Nanobody substitutions against a bacterial integron gene cassette protein

Let's begin with a tryptophan. It sits in a loop of our target, a bacterial integron gene cassette protein, where the nanobody's CDR1 and CDR3 loops both reach it. Every structure and every effect on binding you will meet here is computed rather than measured.

Here is the target: MNQAIHFKTSMFDVSKEKENPINPIYGLSLLEWLRKKLEGRIDITEPDAEDWGWFSELEYEGNNYLIGACAFFEKGDDSTSEIEWVFQVHKHRNLKEKLFGQNKMTDSDGCFLFFKGLFDQEPGIKEVGVA

And here is the starting nanobody: EVKLVESGGGLVQPGGSLRLSCAASGFIFLIPRAAWYRQTPGKQRDLVADIALLGRTNYGDSVKGRFTISRDNTKNTVYLQMNSLKPEDTAVYYCTANPNPNVVGPSDAVSWGQGTQVTVSS

The two are predicted to dock like this:
Amino acid sequence: MNQAIHFKTSMFDVSKEKENPINPIYGLSLLEWLRKKLEGRIDITEPDAEDWGWFSELEYEGNNYLIGACAFFEKGDDSTSEIEWVFQVHKHRNLKEKLFGQNKMTDSDGCFLFFKGLFDQEPGIKEVGVA
Amino acid sequence: EVKLVESGGGLVQPGGSLRLSCAASGFIFLIPRAAWYRQTPGKQRDLVADIALLGRTNYGDSVKGRFTISRDNTKNTVYLQMNSLKPEDTAVYYCTANPNPNVVGPSDAVSWGQGTQVTVSS
Repeated sequence: MNQAIHFKTSMFDVSKEKENPINPIYGLSLLEWLRKKLEGRIDITEPDAEDWGWFSELEYEGNNYLIGACAFFEKGDDSTSEIEWVFQVHKHRNLKEKLFGQNKMTDSDGCFLFFKGLFDQEPGIKEVGVA
Repeated sequence: EVKLVESGGGLVQPGGSLRLSCAASGFIFLIPRAAWYRQTPGKQRDLVADIALLGRTNYGDSVKGRFTISRDNTKNTVYLQMNSLKPEDTAVYYCTANPNPNVVGPSDAVSWGQGTQVTVSS
């Protein structure tokens, strides 16, 4: 089951991101860009930080999701070059759904496919794949 | 809280095989970069192999061609298949998870398992 989308882009200067206060993980730029790009279409929460990265939340077609973004960038790398990115989609299920095995994330998940299509169509994003 | 549990270690004869597993919990997302290290008493931990979320792998010179790192993203689990084992492979093997995909090696950000003993003796 695919839950991750990877691609390469030079659209974002991640060296200018607000630092993740827990771990030196970059990803904020992509989430901020998505929030602005999809304003008025999908309500995406302001990105927040955890020890495992940057994330936002959204509702899509009646389901709640957590989306995460991570750039393959270390402090000191060339921030103007094409950088590899991983974007992940996690479907929230309530306790009842988990206990009864209902509403599981699938390869045909609408939210996952929506973001896959968005990245496929973006001119500045290259080599889009699923993992 | 990220939690890593290694299993699959044990005693094996030279030339034998073992498969180590590392089950990750506490990650909402898949592990961005995972690795296996090994340590003998009195020495520093040596990188055995690492694997990125996208499947790219690296191996230490002494194990290349004999060991294979892999991952099962449906279980958020990382494996080390160890073939053609030698007495020199005797060590405690540790699984690591790094939430930063670009950092390999020991650092405060890396999560470590408790280790599993591998002993290769005739």

The binder's CDR1 lies against that tryptophan, Trp52, and the nearby strands. CDR2 meets target His6 and Val86, while CDR3 spans the target loops around Pro24 and Phe73. Each step modifies the current lead, the best design so far.

1. We start with L53G and L54N in CDR2, and predicted binding is worse than for the starting design. The leucines rest on target Val86 and His6, respectively, and the variant cannot be placed reliably. Lost hydrophobic contact is a plausible cost, though we cannot separate the two substitutions.

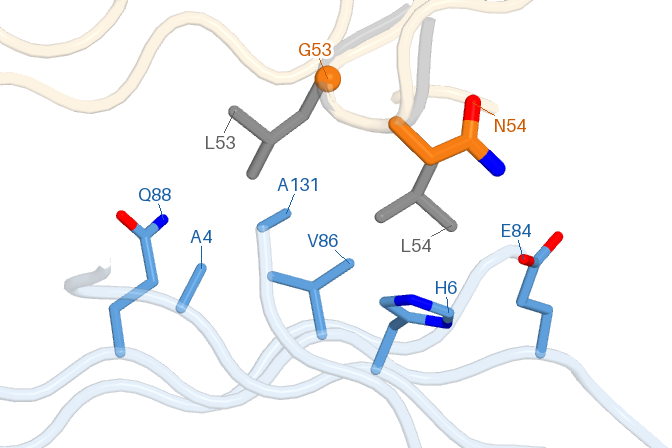
L53G and L54N, overlaid on the earlier pose near target His6 and Val86, with old side chains gray, new ones orange and target residues blue. These views use one predicted model apiece and draw its polar contacts as dashes; a bond that most other predictions lack is treated as absent in the text.

2. The I28H variant, in CDR1, is predicted to be roughly neutral for affinity. Isoleucine lies against target Trp52, Leu66 and His90, whereas histidine makes a backbone hydrogen bond to His90, and binder Leu54 picks up target Phe72. These changes may offset one another, and we keep isoleucine.

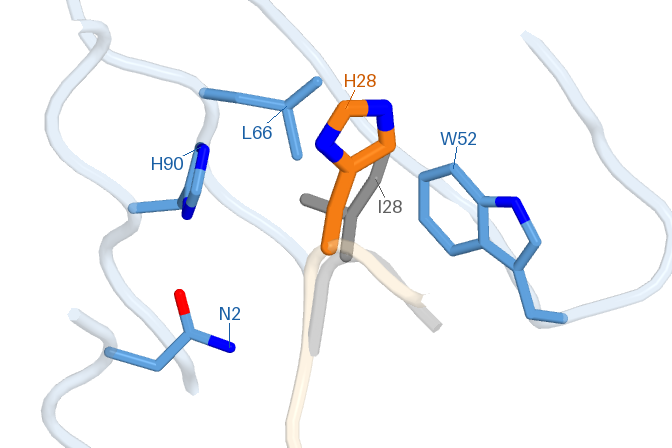
I28H beside target Trp52, Leu66 and His90.

3. For F29Y with N102P, the modelled outcome is a loss. Binder Phe29 nestles among target Trp52, Leu66, Ile67, Gly68 and Gln88, while Asn102 in CDR3 hydrogen-bonds to the backbone of target Phe73. Either the added hydroxyl or the rigid proline could interfere, but we have no trustworthy pose to consult.

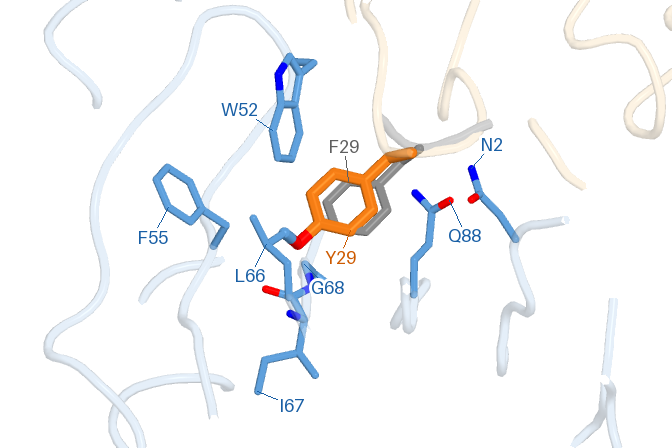
F29Y among target Trp52, Leu66 and Gln88.

4. With F29N and L54K, predicted binding appears diminished. Polar side chains replace both the ring beside target Trp52 and the leucine on target His6. The new arrangement is uncertain, so lost hydrophobic packing is only an inference.

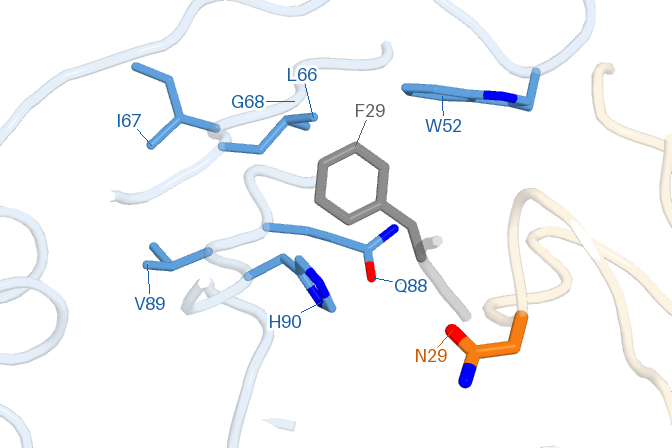
F29N, overlaid on the earlier pose, near target Trp52, Leu66 and Gln88.

5. Computed against the current lead, V110Y comes out flat. This CDR3 valine has no lasting contact with the target. Tyrosine reaches target Asp51, and binder Ile28 adds a backbone hydrogen bond to target His90, yet neither brings a clear benefit. Valine stays.

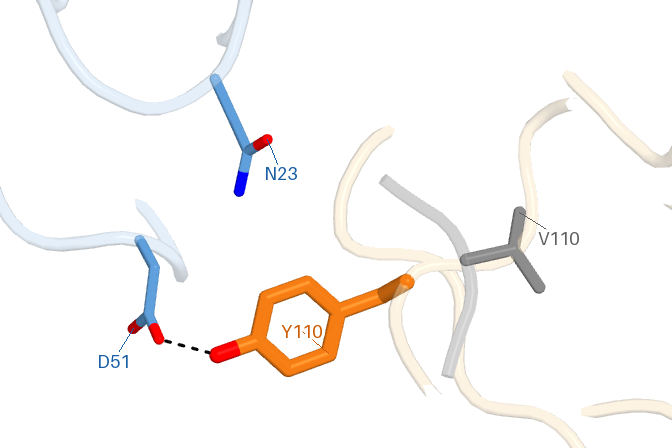
V110Y near target Asn23 and Asp51.

6. If we introduce N102Y and V103R, we expect essentially no change in binding. Binder Asn102 lies along target Phe72, Phe73 and Glu74, and Val103 only grazes that glutamate. The variant's pose is unresolved, so contacts cannot explain the tie, and the starting design remains our lead.

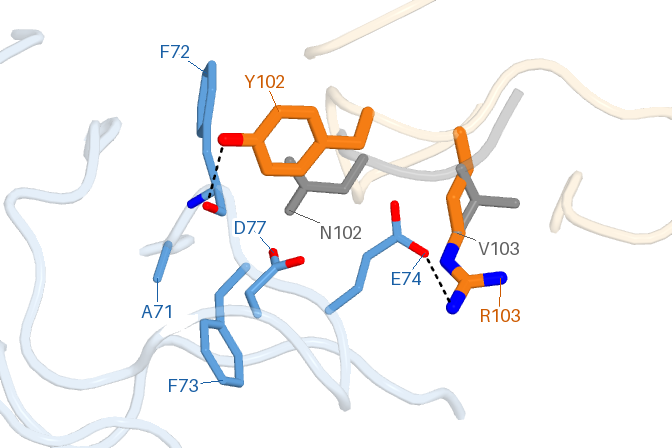
N102Y and V103R near target Phe72, Phe73 and Glu74.

7. Now take N102R against the current lead: the prediction is better. Arginine gives up the hydrogen bond to target Phe73, but still lies along that loop and forms salt bridges with its Glu74 and Asp77. Matching this acidic patch probably explains the gain. Elsewhere, binder Arg56 pairs with target Glu84, binder Asn100 bonds to the Phe73 backbone, and binder Val103 settles against Glu74. We carry N102R forward.

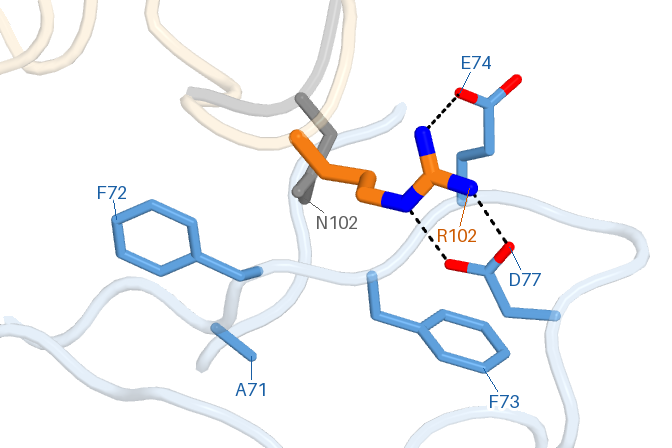
N102R beside target Phe73, Glu74 and Asp77.

8. Together, I28P and L53I are predicted to enhance affinity. Proline keeps target Trp52 and His90, drops Leu66 in this model, and bonds through its backbone to His90 instead of Asn2. Isoleucine, like leucine, rests on target Val86. Binder Phe27 also gains target Trp52, and binder Leu54 gains target Phe72 and Glu84. Proline may steady CDR1, but the credit belongs to the pair, and we keep both.

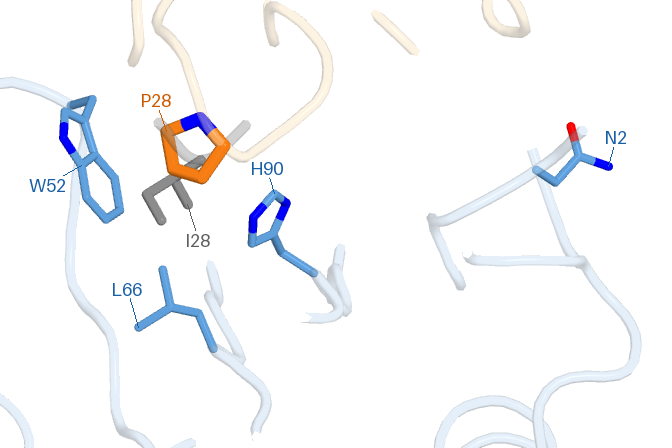
I28P near target Asn2, Trp52 and His90.

9. For L54T, the computed outcome is a large improvement. Leucine touches target His6, Phe72, Glu84 and Val86, and threonine retains only the first two. Meanwhile, binder Pro32, Ile53 and Ala109 come into contact with target Cys70, Ala4 and Asn23, respectively. A smaller, more polar side chain may let the whole nanobody seat more comfortably. Thr54 joins the current lead.

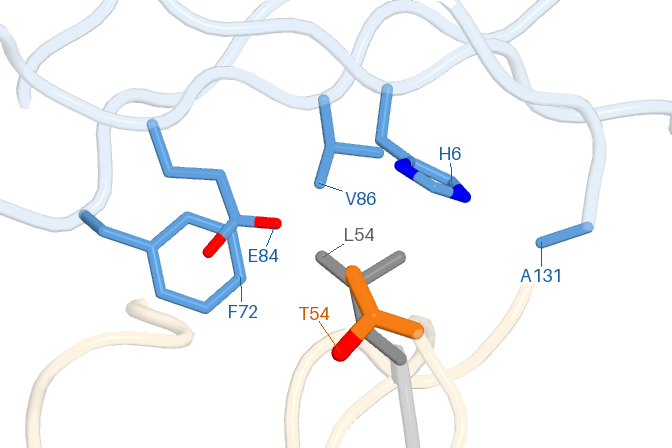
L54T among target His6, Phe72, Glu84 and Val86.

10. With L30K and R102Y, modelled binding appears greatly diminished. In CDR1, lysine preserves the backbone hydrogen bond to target Gln88 and trades contact with Asn2 for a bond to the backbone of Ala131. Tyrosine loses the salt bridges to target Glu74 and Asp77. That is a likely cost, although this pair alone cannot establish it.

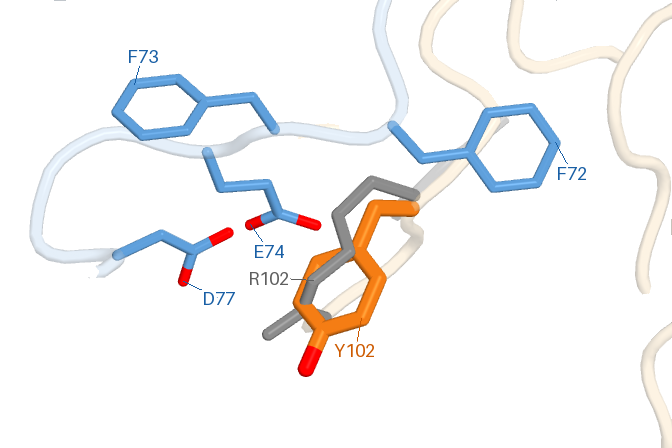
R102Y near target Phe72, Glu74 and Asp77.

11. Computed on its own against the current lead, R102Y is strongly negative for binding. Tyrosine still covers target Phe72, Phe73 and Glu74, but cannot form the salt bridges. So this substitution is enough for a large loss, and we can infer that this loop rewards charge beyond simple packing.

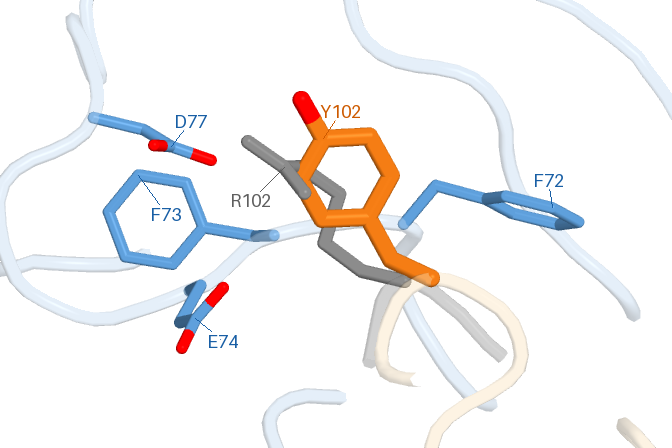
R102Y beside target Phe72, Phe73, Glu74 and Asp77.

12. If we introduce N100W and P101W in CDR3, the predicted verdict is severe impairment. Binder Asn100 hydrogen-bonds to the backbones of target Pro24 and Phe73, and Pro101 sits on target Cys70 and Phe72. The first tryptophan merely brushes target Ile25, and the second finds no stable partner. The nanobody shifts, and its Arg102 leaves both phenylalanines, suggesting there is too little room for this much bulk.

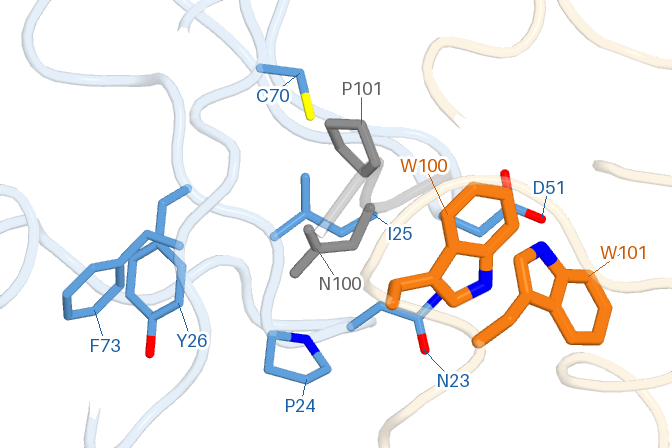
N100W and P101W near target Pro24, Ile25, Cys70 and Phe73.

13. Now P101F against the current lead: the prediction is far worse. Where proline fits against target Cys70 and Phe72, phenylalanine only skims Phe72, and binder Arg102 again loses target Phe72 and Phe73. The compact proline probably holds CDR3 in a shape that positions its neighbour.

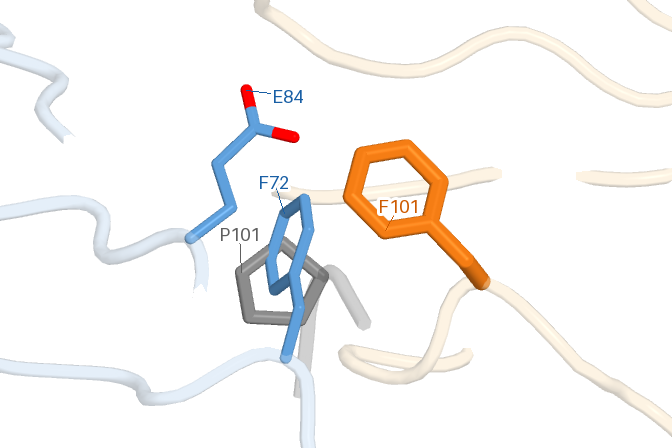
P101F near target Phe72 and Glu84, with the earlier binder overlaid on the new pose.

14. The L30Q variant is modelled as about neutral for affinity. Glutamine exchanges contact with target Asn2 for a hydrogen bond to the backbone of target Met1. The binder's backbone bond to target Gln88 survives, which may explain the tolerance. We stay with leucine.

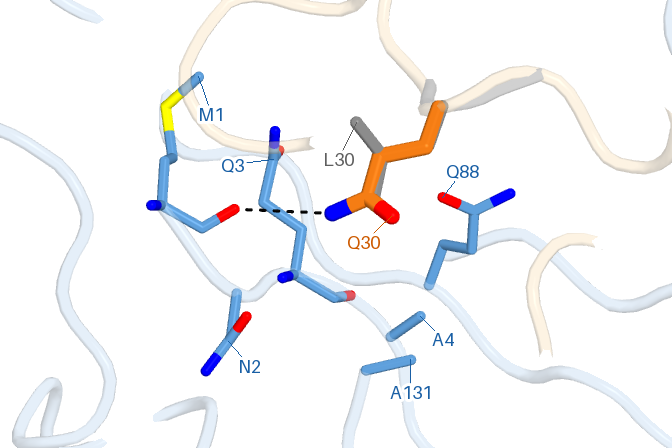
L30Q near target Met1, Asn2 and Gln88.

15. For N100S, the expected outcome is a large loss. Serine makes only glancing contact with target Phe73 and Glu74, and asparagine's hydrogen bonds to both target loops disappear. Polarity alone seems insufficient, presumably because serine is too short to bridge them.

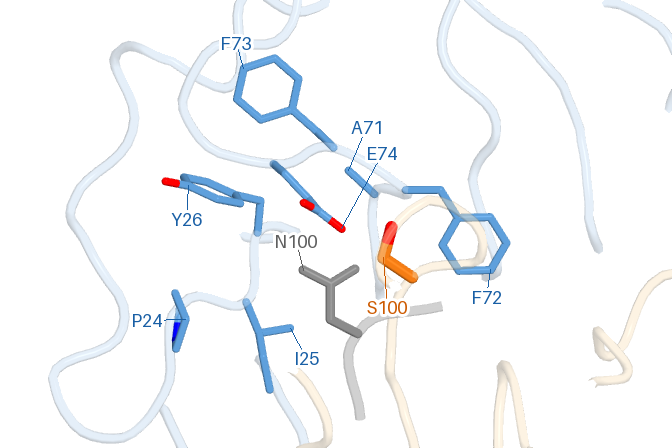
N100S near target Pro24, Phe73 and Glu74.

16. With F29S and V103R, predicted binding falls sharply. Serine scarcely reaches target Trp52 and Gln88, and abandons the Leu66 to Gly68 stretch that phenylalanine covers. The new arginine forms a salt bridge with target Glu74, but binder Arg102 loses its own bridge to that residue. Either the vacated pocket or competition between the arginines could contribute.

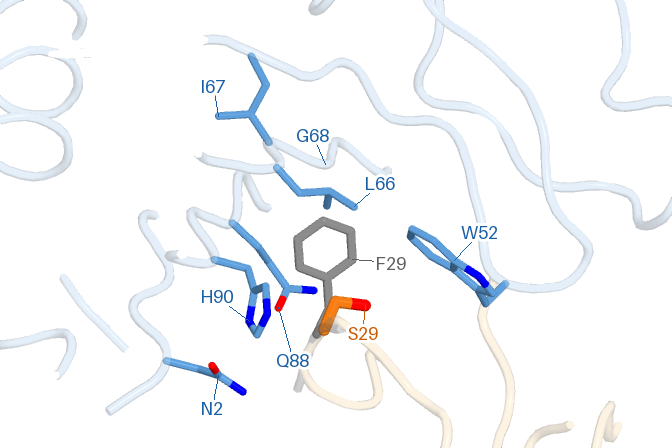
F29S among target Trp52, Leu66 and Gln88.

17. Computed against the current lead, N100L is strongly negative. Leucine is close to asparagine in size, but its side chain cannot hydrogen-bond to target Pro24 or Phe73, and it holds no persistent contact. Taken with serine, this suggests the position needs both reach and an amide.

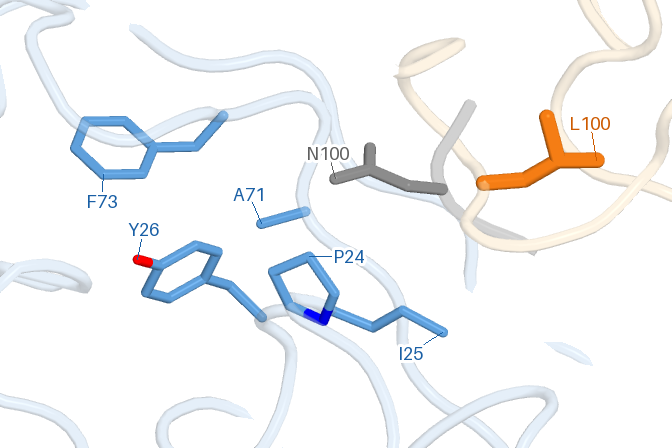
N100L near target Pro24, Ile25 and Phe73.

18. If we introduce I53W, we expect binding to be much impaired. Tryptophan keeps isoleucine's partners, target Ala4 and Val86, and adds His6 and Ala131. However, binder Thr54 loses His6, and binder Pro32 loses target Cys70. The large ring seems to win its contacts at the expense of the surrounding fit.

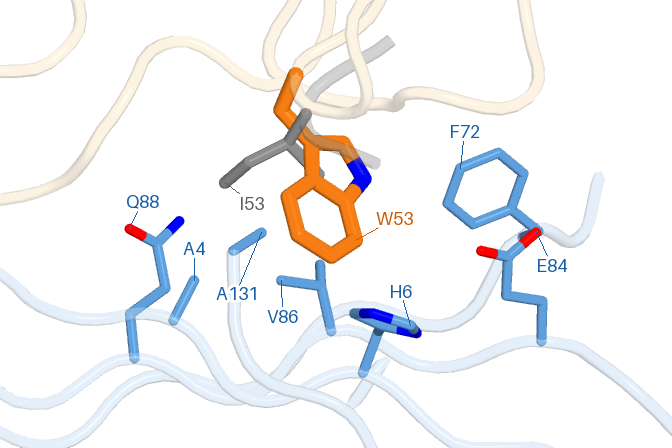
I53W among target Ala4, His6, Val86 and Ala131.

The best design in this series is therefore the lead from step 9, carrying I28P, L53I, L54T and N102R. It is predicted to bind far better than the start, and its interface is modelled with confidence.

Here is its sequence: EVKLVESGGGLVQPGGSLRLSCAASGFPFLIPRAAWYRQTPGKQRDLVADIAITGRTNYGDSVKGRFTISRDNTKNTVYLQMNSLKPEDTAVYYCTANPNPRVVGPSDAVSWGQGTQVTVSS

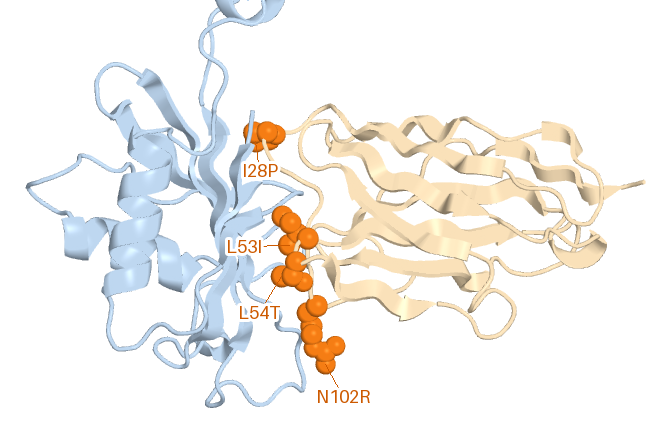
The final complex, with the target pale blue, the binder pale orange and the side chains that differ from the start as orange spheres.

So what does this target want from a binder? In CDR3, the predictions favor asparagine at 100 to link the backbones of two target loops, a compact proline at 101 against target Cys70 and Phe72, and a positively charged arginine at 102 facing target Glu74 and Asp77. In CDR2, they favor a moderate aliphatic side chain at 53 and a small threonine at 54, with binder Arg56 paired to target Glu84.

In CDR1, they favor proline at 28 and phenylalanine at 29 around target Trp52, though the evidence for both comes from paired substitutions. Position 30 bonds through its backbone and accepts leucine or glutamine. The predictions argue against large aromatic rings at binder positions 53 and 101, against replacing the amide at 100, and against giving up the charge at 102. They also suggest judging any new contact by what happens to the rest of the interface.